The starting design was an antibody Fv set against a largely helical face of an HTH luxR-type domain-containing protein from Burkholderiaceae.

Target: MHVGNSTGRHRPKALPSVHSPPAKASLSARELTIAQLVISGRSSKEIAKALAISPATVRKHRENIFRRVGVHSAVQLSVWWSQP

Starting design: VH: EVQLVESGGGVVQPGGSLRLSCAVSGFTVSDYDMHWVRQAPGKGLDWVSLIDAVTGMTYYADSVKGRFTISRDSSKNSLYLQMNSLRTEDTALYYCAKDRPPTPDNDAFGMDIWGQGTMVTVSS VL: DIQMTQSPSSLSASVGDRVTITCRASQSVGSDLNWYQQKPGKAPKLLIYVASSLYSGVPSRFSGSGSGTDFTLTISSLQPEDFATYYCQQSLYLPFTFGPGTKVDIK

Structure prediction before any mutation:
Amino acid sequence: MHVGNSTGRHRPKALPSVHSPPAKASLSARELTIAQLVISGRSSKEIAKALAISPATVRKHRENIFRRVGVHSAVQLSVWWSQP
Amino acid sequence: EVQLVESGGGVVQPGGSLRLSCAVSGFTVSDYDMHWVRQAPGKGLDWVSLIDAVTGMTYYADSVKGRFTISRDSSKNSLYLQMNSLRTEDTALYYCAKDRPPTPDNDAFGMDIWGQGTMVTVSS
Amino acid sequence: DIQMTQSPSSLSASVGDRVTITCRASQSVGSDLNWYQQKPGKAPKLLIYVASSLYSGVPSRFSGSGSGTDFTLTISSLQPEDFATYYCQQSLYLPFTFGPGTKVDIK
Repeated sequence: MHVGNSTGRHRPKALPSVHSPPAKASLSARELTIAQLVISGRSSKEIAKALAISPATVRKHRENIFRRVGVHSAVQLSVWWSQP
Repeated sequence: EVQLVESGGGVVQPGGSLRLSCAVSGFTVSDYDMHWVRQAPGKGLDWVSLIDAVTGMTYYADSVKGRFTISRDSSKNSLYLQMNSLRTEDTALYYCAKDRPPTPDNDAFGMDIWGQGTMVTVSS
Repeated sequence: DIQMTQSPSSLSASVGDRVTITCRASQSVGSDLNWYQQKPGKAPKLLIYVASSLYSGVPSRFSGSGSGTDFTLTISSLQPEDFATYYCQQSLYLPFTFGPGTKVDIK
């Protein structure tokens, strides 16, 4: 696991009474790259090859993205990505 | 030999436009994340823009969003910065820079090769 | 945007001295912190990436440490060629941001 993920830990807190998705600015620069490739339909293996990094590194970024955005699938991530 | 050579700087009036070029040799411009960074005379470094190698997504500092456009042209092996609606505070030496290559376990950013810079002066 | 500060803004030291420069981020940047050296009239050079990794060709007297919000660049035995301005830069969140720089003068 690489060092760039030390800030990815999420502590549960009370949800706001108004339901809204997180903004794109909550993702790191590398997470934005990974998120775009995920919503384009690439697997972790394909993303790893394209970026010249390990599949484990991609899976770590993907896991952190899903947690920070609050989604559980690439489809949900795509919906989130489409919002302003 | 890896080399970045900027050009296209000059003196323009506020509201004018300039297009900076960065001629790349020793690597293919689309293989690495590429940055523009500027430095006003006697001041510190100010990150301007990034183009992502793989996705082609472009990113900008807030002070230049909507006015500057980063692009690349693989056929000319070059990086560009189109600067519109220039302001006096855009006066700076503009560097292009290549990001370091990732390794399987380390994809952190770091601008490892820089050009010499090209001077942009915006004055009335 | 993440604001970066550096301390001191400038310093003078003798050849052979141990020099320490600090960098603070306004929020955690993990270990995604770089250090650059810039000599007058020259482009910056990468010294340290990922807080503590020494870039190829950089003398071993340079070292980096820290994580989160507080980071340190150390020159273990200052040499005359180390006269320069040193910048930290966070590279976790866009827009990337540099510290204001620390100028090191040799006495």

All structures and binding outcomes here were computed, and none was measured experimentally. Numbering is sequential along each chain, and binder residues are marked VH or VL.

Target R30 lay among VH D33, D107 and F109. CDR-H2 covered target L32, T33, Q36, L37, A50 and L51, while CDR-H3 reached target I53, S54, T57 and H61. CDR-L3 rested against target L27, S28 and A29.

## Mutant 1: VH N106S + VL G30S

Neither VH N106 in CDR-H3 nor VL G30 in CDR-L1 had steady contact with the target. The predicted effect was neutral, and the starting design was retained. Both serines also lacked steady contacts, which probably explained the tolerance.

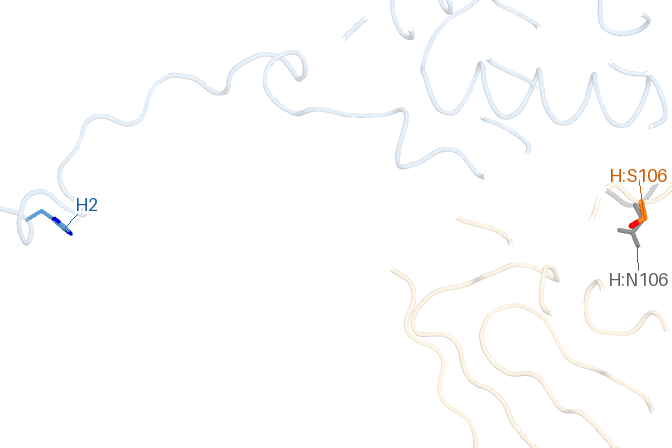
VH N106S is shown with target histidine H2, with the old side chain gray, the new one orange and the target blue. Only one of the repeated predictions is pictured each time, with dashes for its possible hydrogen bonds; the text goes by what most predictions agree on, which may be fewer bonds.

## Mutant 2: VL L92K + VL L94F

In CDR-L3, VL L92 had touched target S28 and shared a backbone hydrogen bond with target A29, which VL L94 also contacted. The mutant outperformed the start in silico and became the best design so far. VL K92 kept only the backbone bond, VL F94 reached target L32 as well as A29, and VH T55 lost contact with target T33. The larger ring may have covered more nonpolar surface, although neither mutation was tested alone.

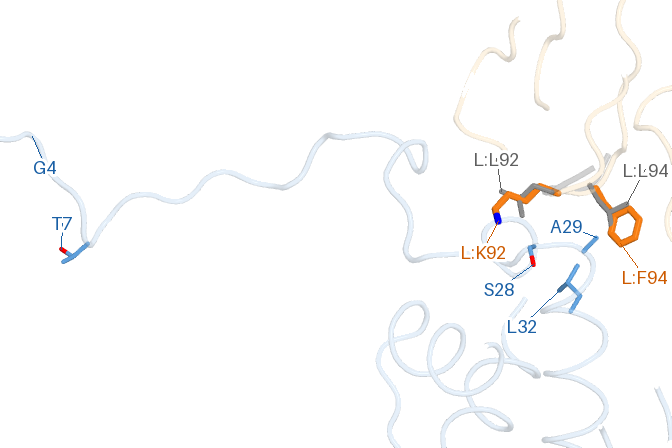
VL L92K + VL L94F are shown with target S28, A29 and L32.

## Mutant 3: VH V54I + VH P102Y

VH V54 in CDR-H2 had rested on target L37, A50 and L51, and VH P102 in CDR-H3 on target I53. Predicted binding was essentially unchanged, and the pair was dropped. VH I54 lost target A50, whereas VH Y102 hydrogen-bonded to target R30 and lay against R30, L51 and I53. Gains and losses may have cancelled.

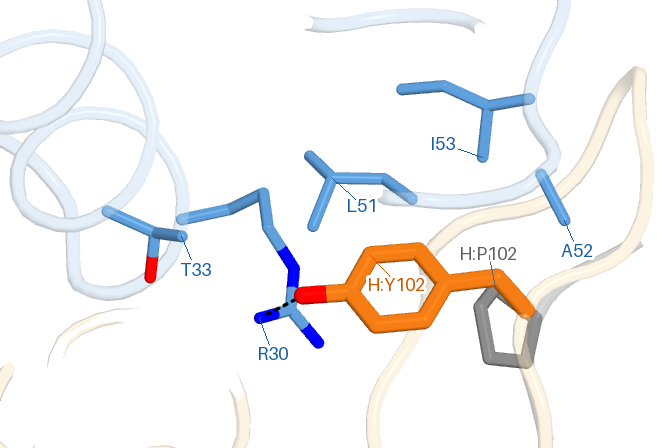
VH P102Y is shown with target R30, L51 and I53.

## Mutant 4: VH Y59E

VH Y59 in CDR-H2 had leaned on target L32. The mutation was predicted to diminish binding and was discarded. VH E59 only grazed that leucine, VH M57 exchanged target W81 for L32, and VH T55 gained a hydrogen bond to target Q36. A carboxylate was probably a poor substitute for an aromatic ring over a nonpolar side chain.

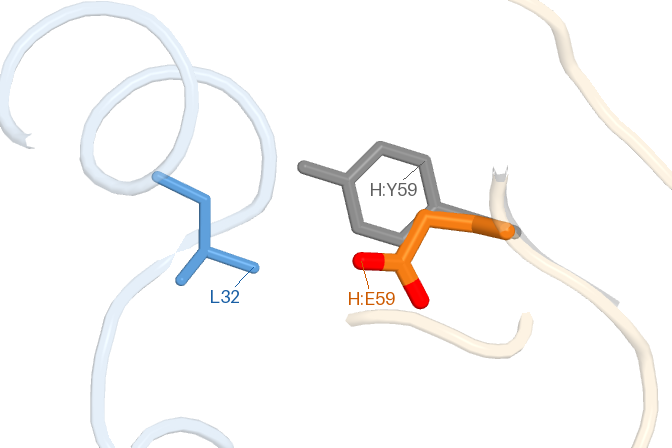
VH Y59E is shown with target L32.

## Mutant 5: VL D32N + VL S53R

VL D32 in CDR-L1 and VL S53 in CDR-L2 had made no persistent target contact. The predicted effect was positive, and both mutations were carried forward. Neither new residue engaged the target steadily, so contacts did not explain the gain. The pair made VL more positively charged, which might have altered longer-range electrostatics or loop positioning.

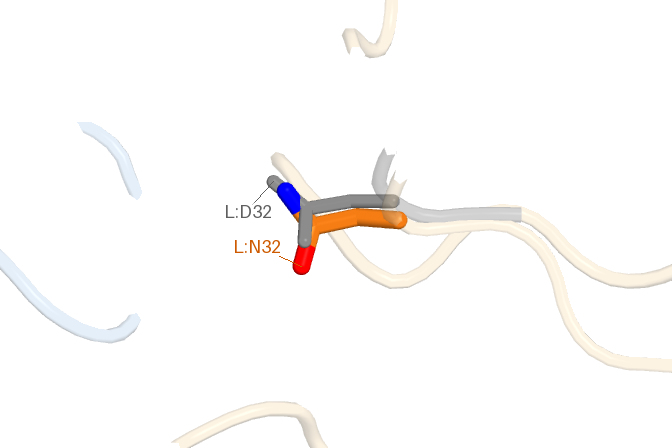
VL D32N is shown with no target residue close enough to draw.

## Mutant 6: VH D107L

VH D107 in CDR-H3 had held target R30 through packing, a salt bridge and a backbone hydrogen bond, and had also hydrogen-bonded to target H61. This mutant underperformed the best design so far in silico and was rejected. VH L107 kept the backbone bond and packing and added target I53, but lost both polar side-chain interactions. Nonpolar contact apparently could not replace them.

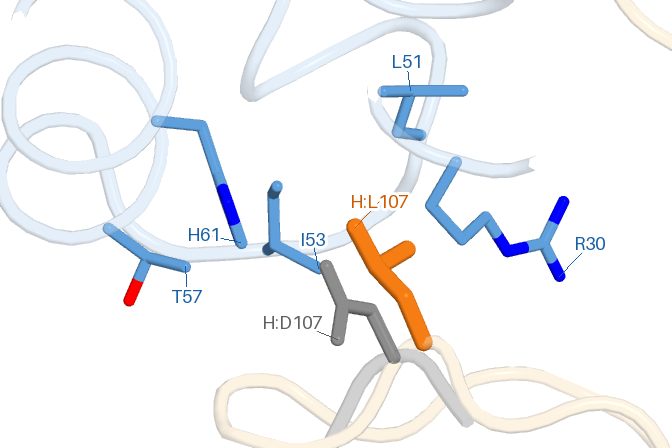
VH D107L is shown with target R30, I53 and H61.

## Mutant 7: VH A108D + VL Y93H

VH A108 in CDR-H3 had brushed target R30, while VL Y93 in CDR-L3 had covered target L27 and S28. The pair had a negative predicted effect and was not kept. VH D108 still hardly reached target R30. VL H93 retained target S28 but traded packing on L27 for a hydrogen bond to its backbone. Either reduced packing or an unpaired charge could have been responsible.

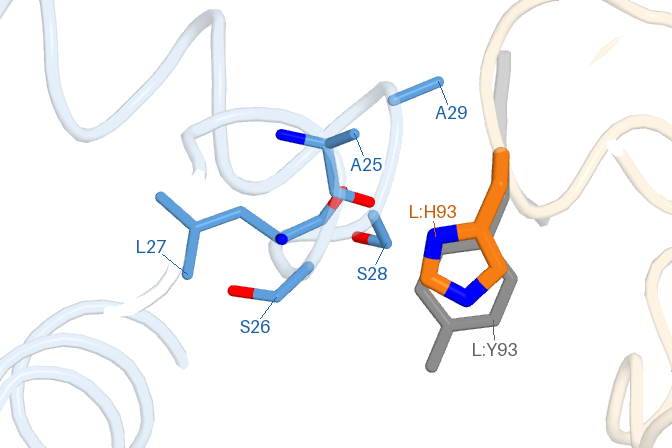
VL Y93H is shown with target L27 and S28.

## Mutant 8: VH D33E + VH A108E

In the best design so far, VH D33 in CDR-H1 and VH A108 had only light contact with target R30. The mutations were predicted to diminish binding sharply and were dropped. VH E33 formed a salt bridge with target R30, VH E108 had no steady partner, and the VH P104 backbone gained a hydrogen bond to target T57. These contacts did not account for the loss, though the longer acidic side chains may have disturbed the loops.

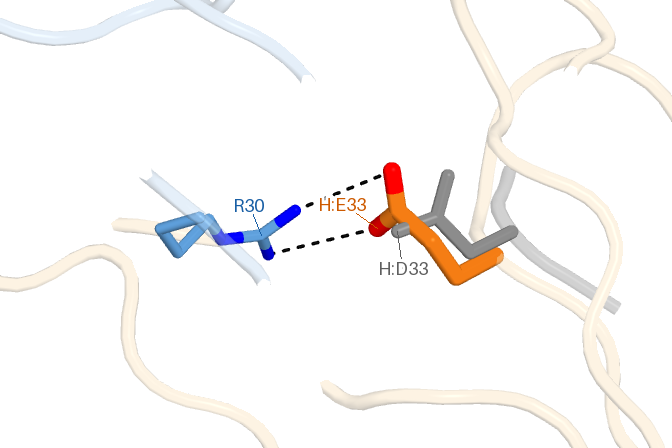
VH D33E is shown with target R30.

## Mutant 9: VH G56S

VH G56 in CDR-H2 had no lasting target contact. The mutant performed about equally in silico and was not adopted. Serine likewise found no partner, suggesting that it fitted without contributing.

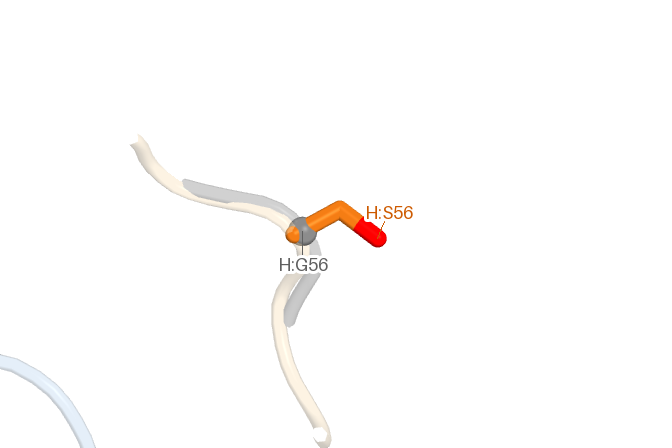
VH G56S is shown with no target residue near enough to include.

## Mutant 10: VH V54Y

VH V54 had occupied the nonpolar patch of target L37, A50 and L51. The predicted effect was neutral, so valine stayed. VH Y54 retained target A50 and L51 and exchanged L37 for T33. The patch seemed to accept a larger side chain without rewarding it.

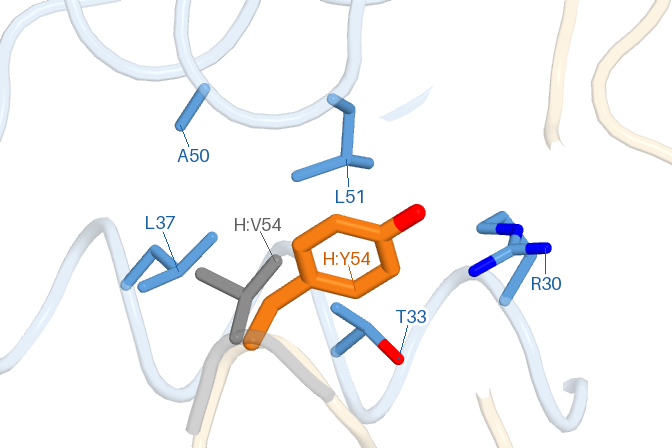
VH V54Y is shown with target T33, L37, A50 and L51.

## Mutant 11: VH P104D + VH F109W

In CDR-H3, VH P104 had shared a backbone hydrogen bond with target S54, and VH F109 had pressed against target A29 and R30. The mutant underperformed in silico and was set aside. VH D104 contacted target I53 and hydrogen-bonded to S54 and T57, and VH W109 kept the same partners as phenylalanine. However, VH D107 lost its backbone bond to target R30. Removing the rigid proline or enlarging the aromatic ring may have shifted the loop.

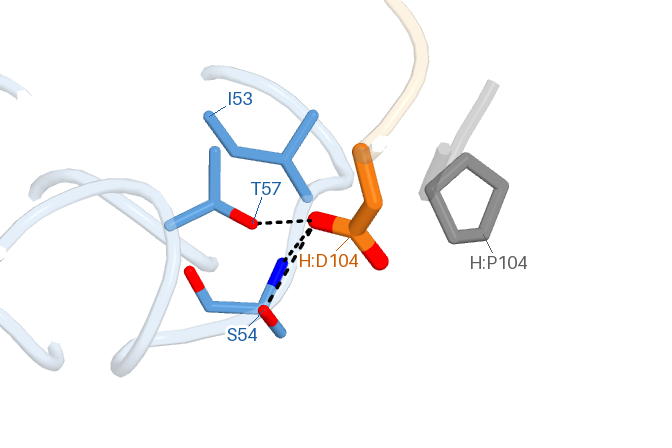
VH P104D is shown with target I53, S54 and T57, with the old binder laid onto the new pose.

## Mutant 12: VH P102L

VH P102 had only skimmed target R30, L51, A52 and I53 in the best design so far. Leucine was predicted to boost binding and was carried forward. VH L102 settled against target R30 and I53, probably because its longer nonpolar side chain filled space that proline had left open.

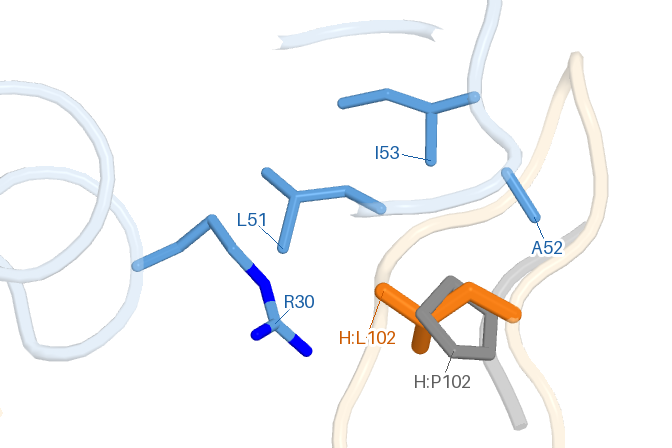
VH P102L is shown with target R30, L51, A52 and I53.

## Mutant 13: VH L102Y + VL Y93I

VH L102 had contacted target R30 and I53, and VL Y93 target L27 and S28. The predicted effect was strongly negative, and neither mutation was kept. VH Y102 added target L51 and a hydrogen bond to R30, but VL I93 made only glancing contacts. VH V54 also lost target A50, and VH P104 lost a hydrogen bond to target S54. Because VH Y102 had been tolerated in mutant 3, losing the VL ring was a plausible cause, although giving up leucine probably contributed.

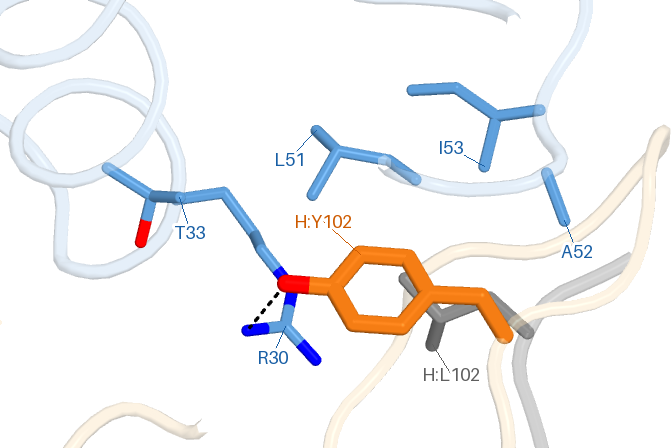
VH L102Y is shown with target R30, L51 and I53.

## Mutant 14: VH L102M + VH P104H

VH L102 had sat against target R30 and I53, while the VH P104 backbone had hydrogen-bonded to target S54. In silico, the pair underperformed the best design so far and was discarded. VH M102 added target L51, but VH H104 touched target S54 without hydrogen bonding. As in mutant 11, proline may have been needed to shape the loop, though its role was not isolated.

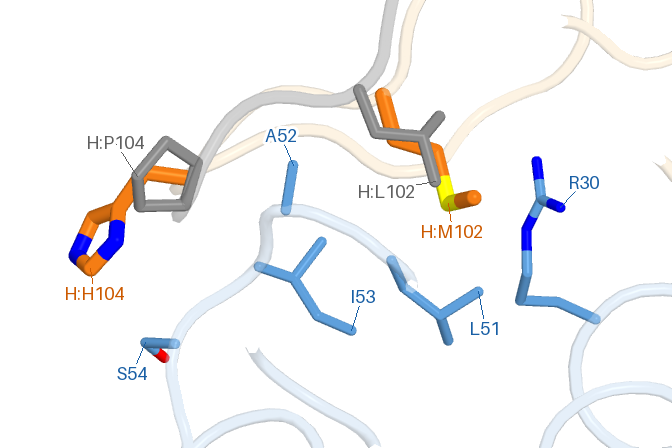
VH L102M + VH P104H are shown with target R30, L51, I53 and S54.

## Mutant 15: VL Y93G + VL F96L

In CDR-L3, VL Y93 had lain over target L27 and S28, and VL F96 over target A29. The mutations were predicted to diminish binding greatly and were rejected. The complex could not be modelled reliably, leaving the new contacts unknown. Removing both rings may have stripped away packing and loosened the loop.

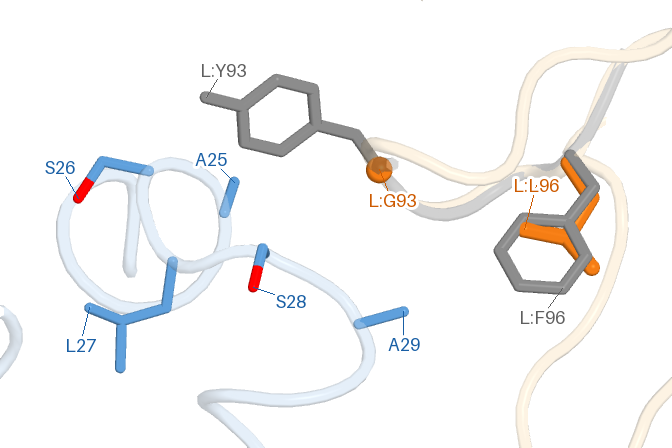
VL Y93G + VL F96L are shown with target L27, S28 and A29, with the mutant laid onto the earlier design's pose.

## Mutant 16: VH T55G + VH D107G

VH T55 in CDR-H2 had touched target Q36 and L37, and VH D107 had engaged target R30 and H61. The mutant underperformed by a wide margin in silico and was dropped. Its placement on the target was too uncertain to assign contacts. The glycines presumably removed useful side-chain interactions and made both loops more flexible.

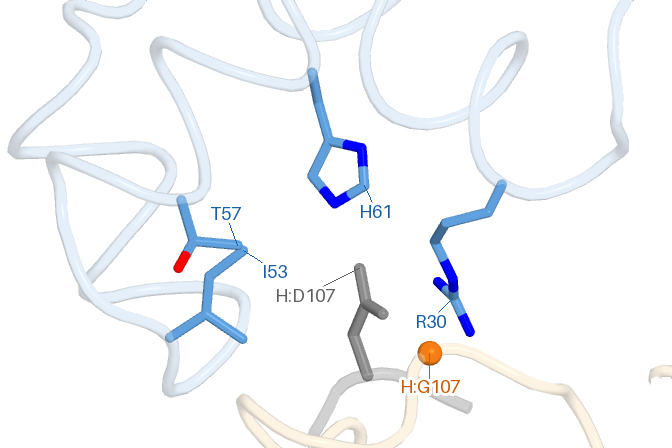
VH D107G is shown with target R30 and H61.

## Mutant 17: VH T103D + VH D107I

VH T103 in CDR-H3 had lightly touched target A52 and I53, while VH D107 had hydrogen-bonded to target R30 and H61. A large negative predicted effect left the best design so far in place. VH D103 merely grazed target I53. VH I107 kept the backbone bond and lay against target R30, I53 and H61, but lost the hydrogen bond to H61. A new bond from the VH P104 backbone to target T57 did not compensate. As in mutant 6, the site appeared to favor aspartate, although VH T103D may have added to the loss.

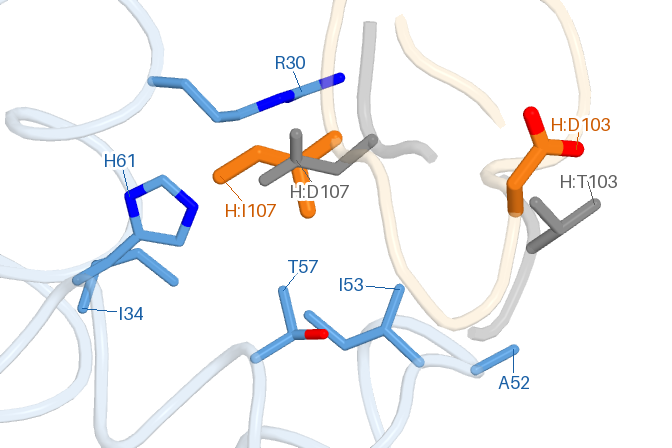
VH T103D + VH D107I are shown with target R30, I53, T57 and H61.

## The final design

The best design overall was mutant 12, which carried VH P102L + VL D32N + VL S53R + VL L92K + VL L94F. It far outperformed the start in silico, and its interface was predicted with confidence.

Final design: VH: EVQLVESGGGVVQPGGSLRLSCAVSGFTVSDYDMHWVRQAPGKGLDWVSLIDAVTGMTYYADSVKGRFTISRDSSKNSLYLQMNSLRTEDTALYYCAKDRPLTPDNDAFGMDIWGQGTMVTVSS VL: DIQMTQSPSSLSASVGDRVTITCRASQSVGSNLNWYQQKPGKAPKLLIYVASRLYSGVPSRFSGSGSGTDFTLTISSLQPEDFATYYCQQSKYFPFTFGPGTKVDIK

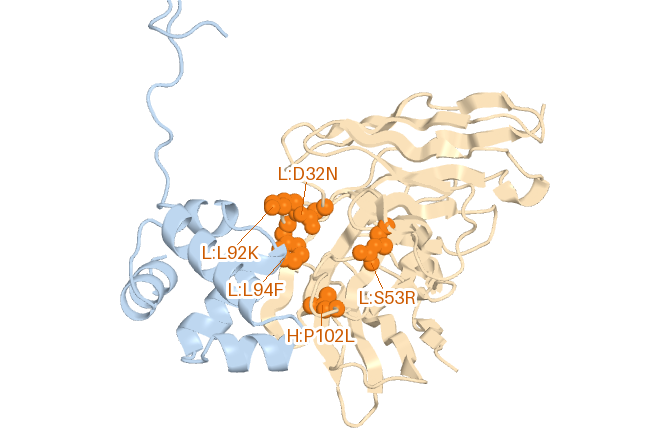
The final complex is shown with the target pale blue, the binder pale orange and the side chains that differ from the start as orange spheres.

## What the predictions favored

Around target R30, the predictions favored short acidic side chains beside nonpolar packing. VH D33 supplied a salt bridge, VH D107 linked target R30 and H61, and VH L102 and F109 lay against the arginine. Single mutations supported aspartate at VH 107, leucine over proline at VH 102, and tyrosine over glutamate at VH 59, next to target L32.

Paired mutations gave less direct support for aromatic rings at VL 93, 94 and 96 along target L27 to L32, and for proline at VH 104 beside target S54. VL 92 held target A29 through its backbone, and VH 54 accepted several hydrophobic side chains.

The predictions disfavored replacing VH D107 or P104, shrinking the CDR-L3 rings, and placing acids at VH 59 or 108, although several of these changes were seen only in pairs. New contacts did not reliably improve predicted binding when they came at the cost of existing hydrogen bonds or aromatic packing.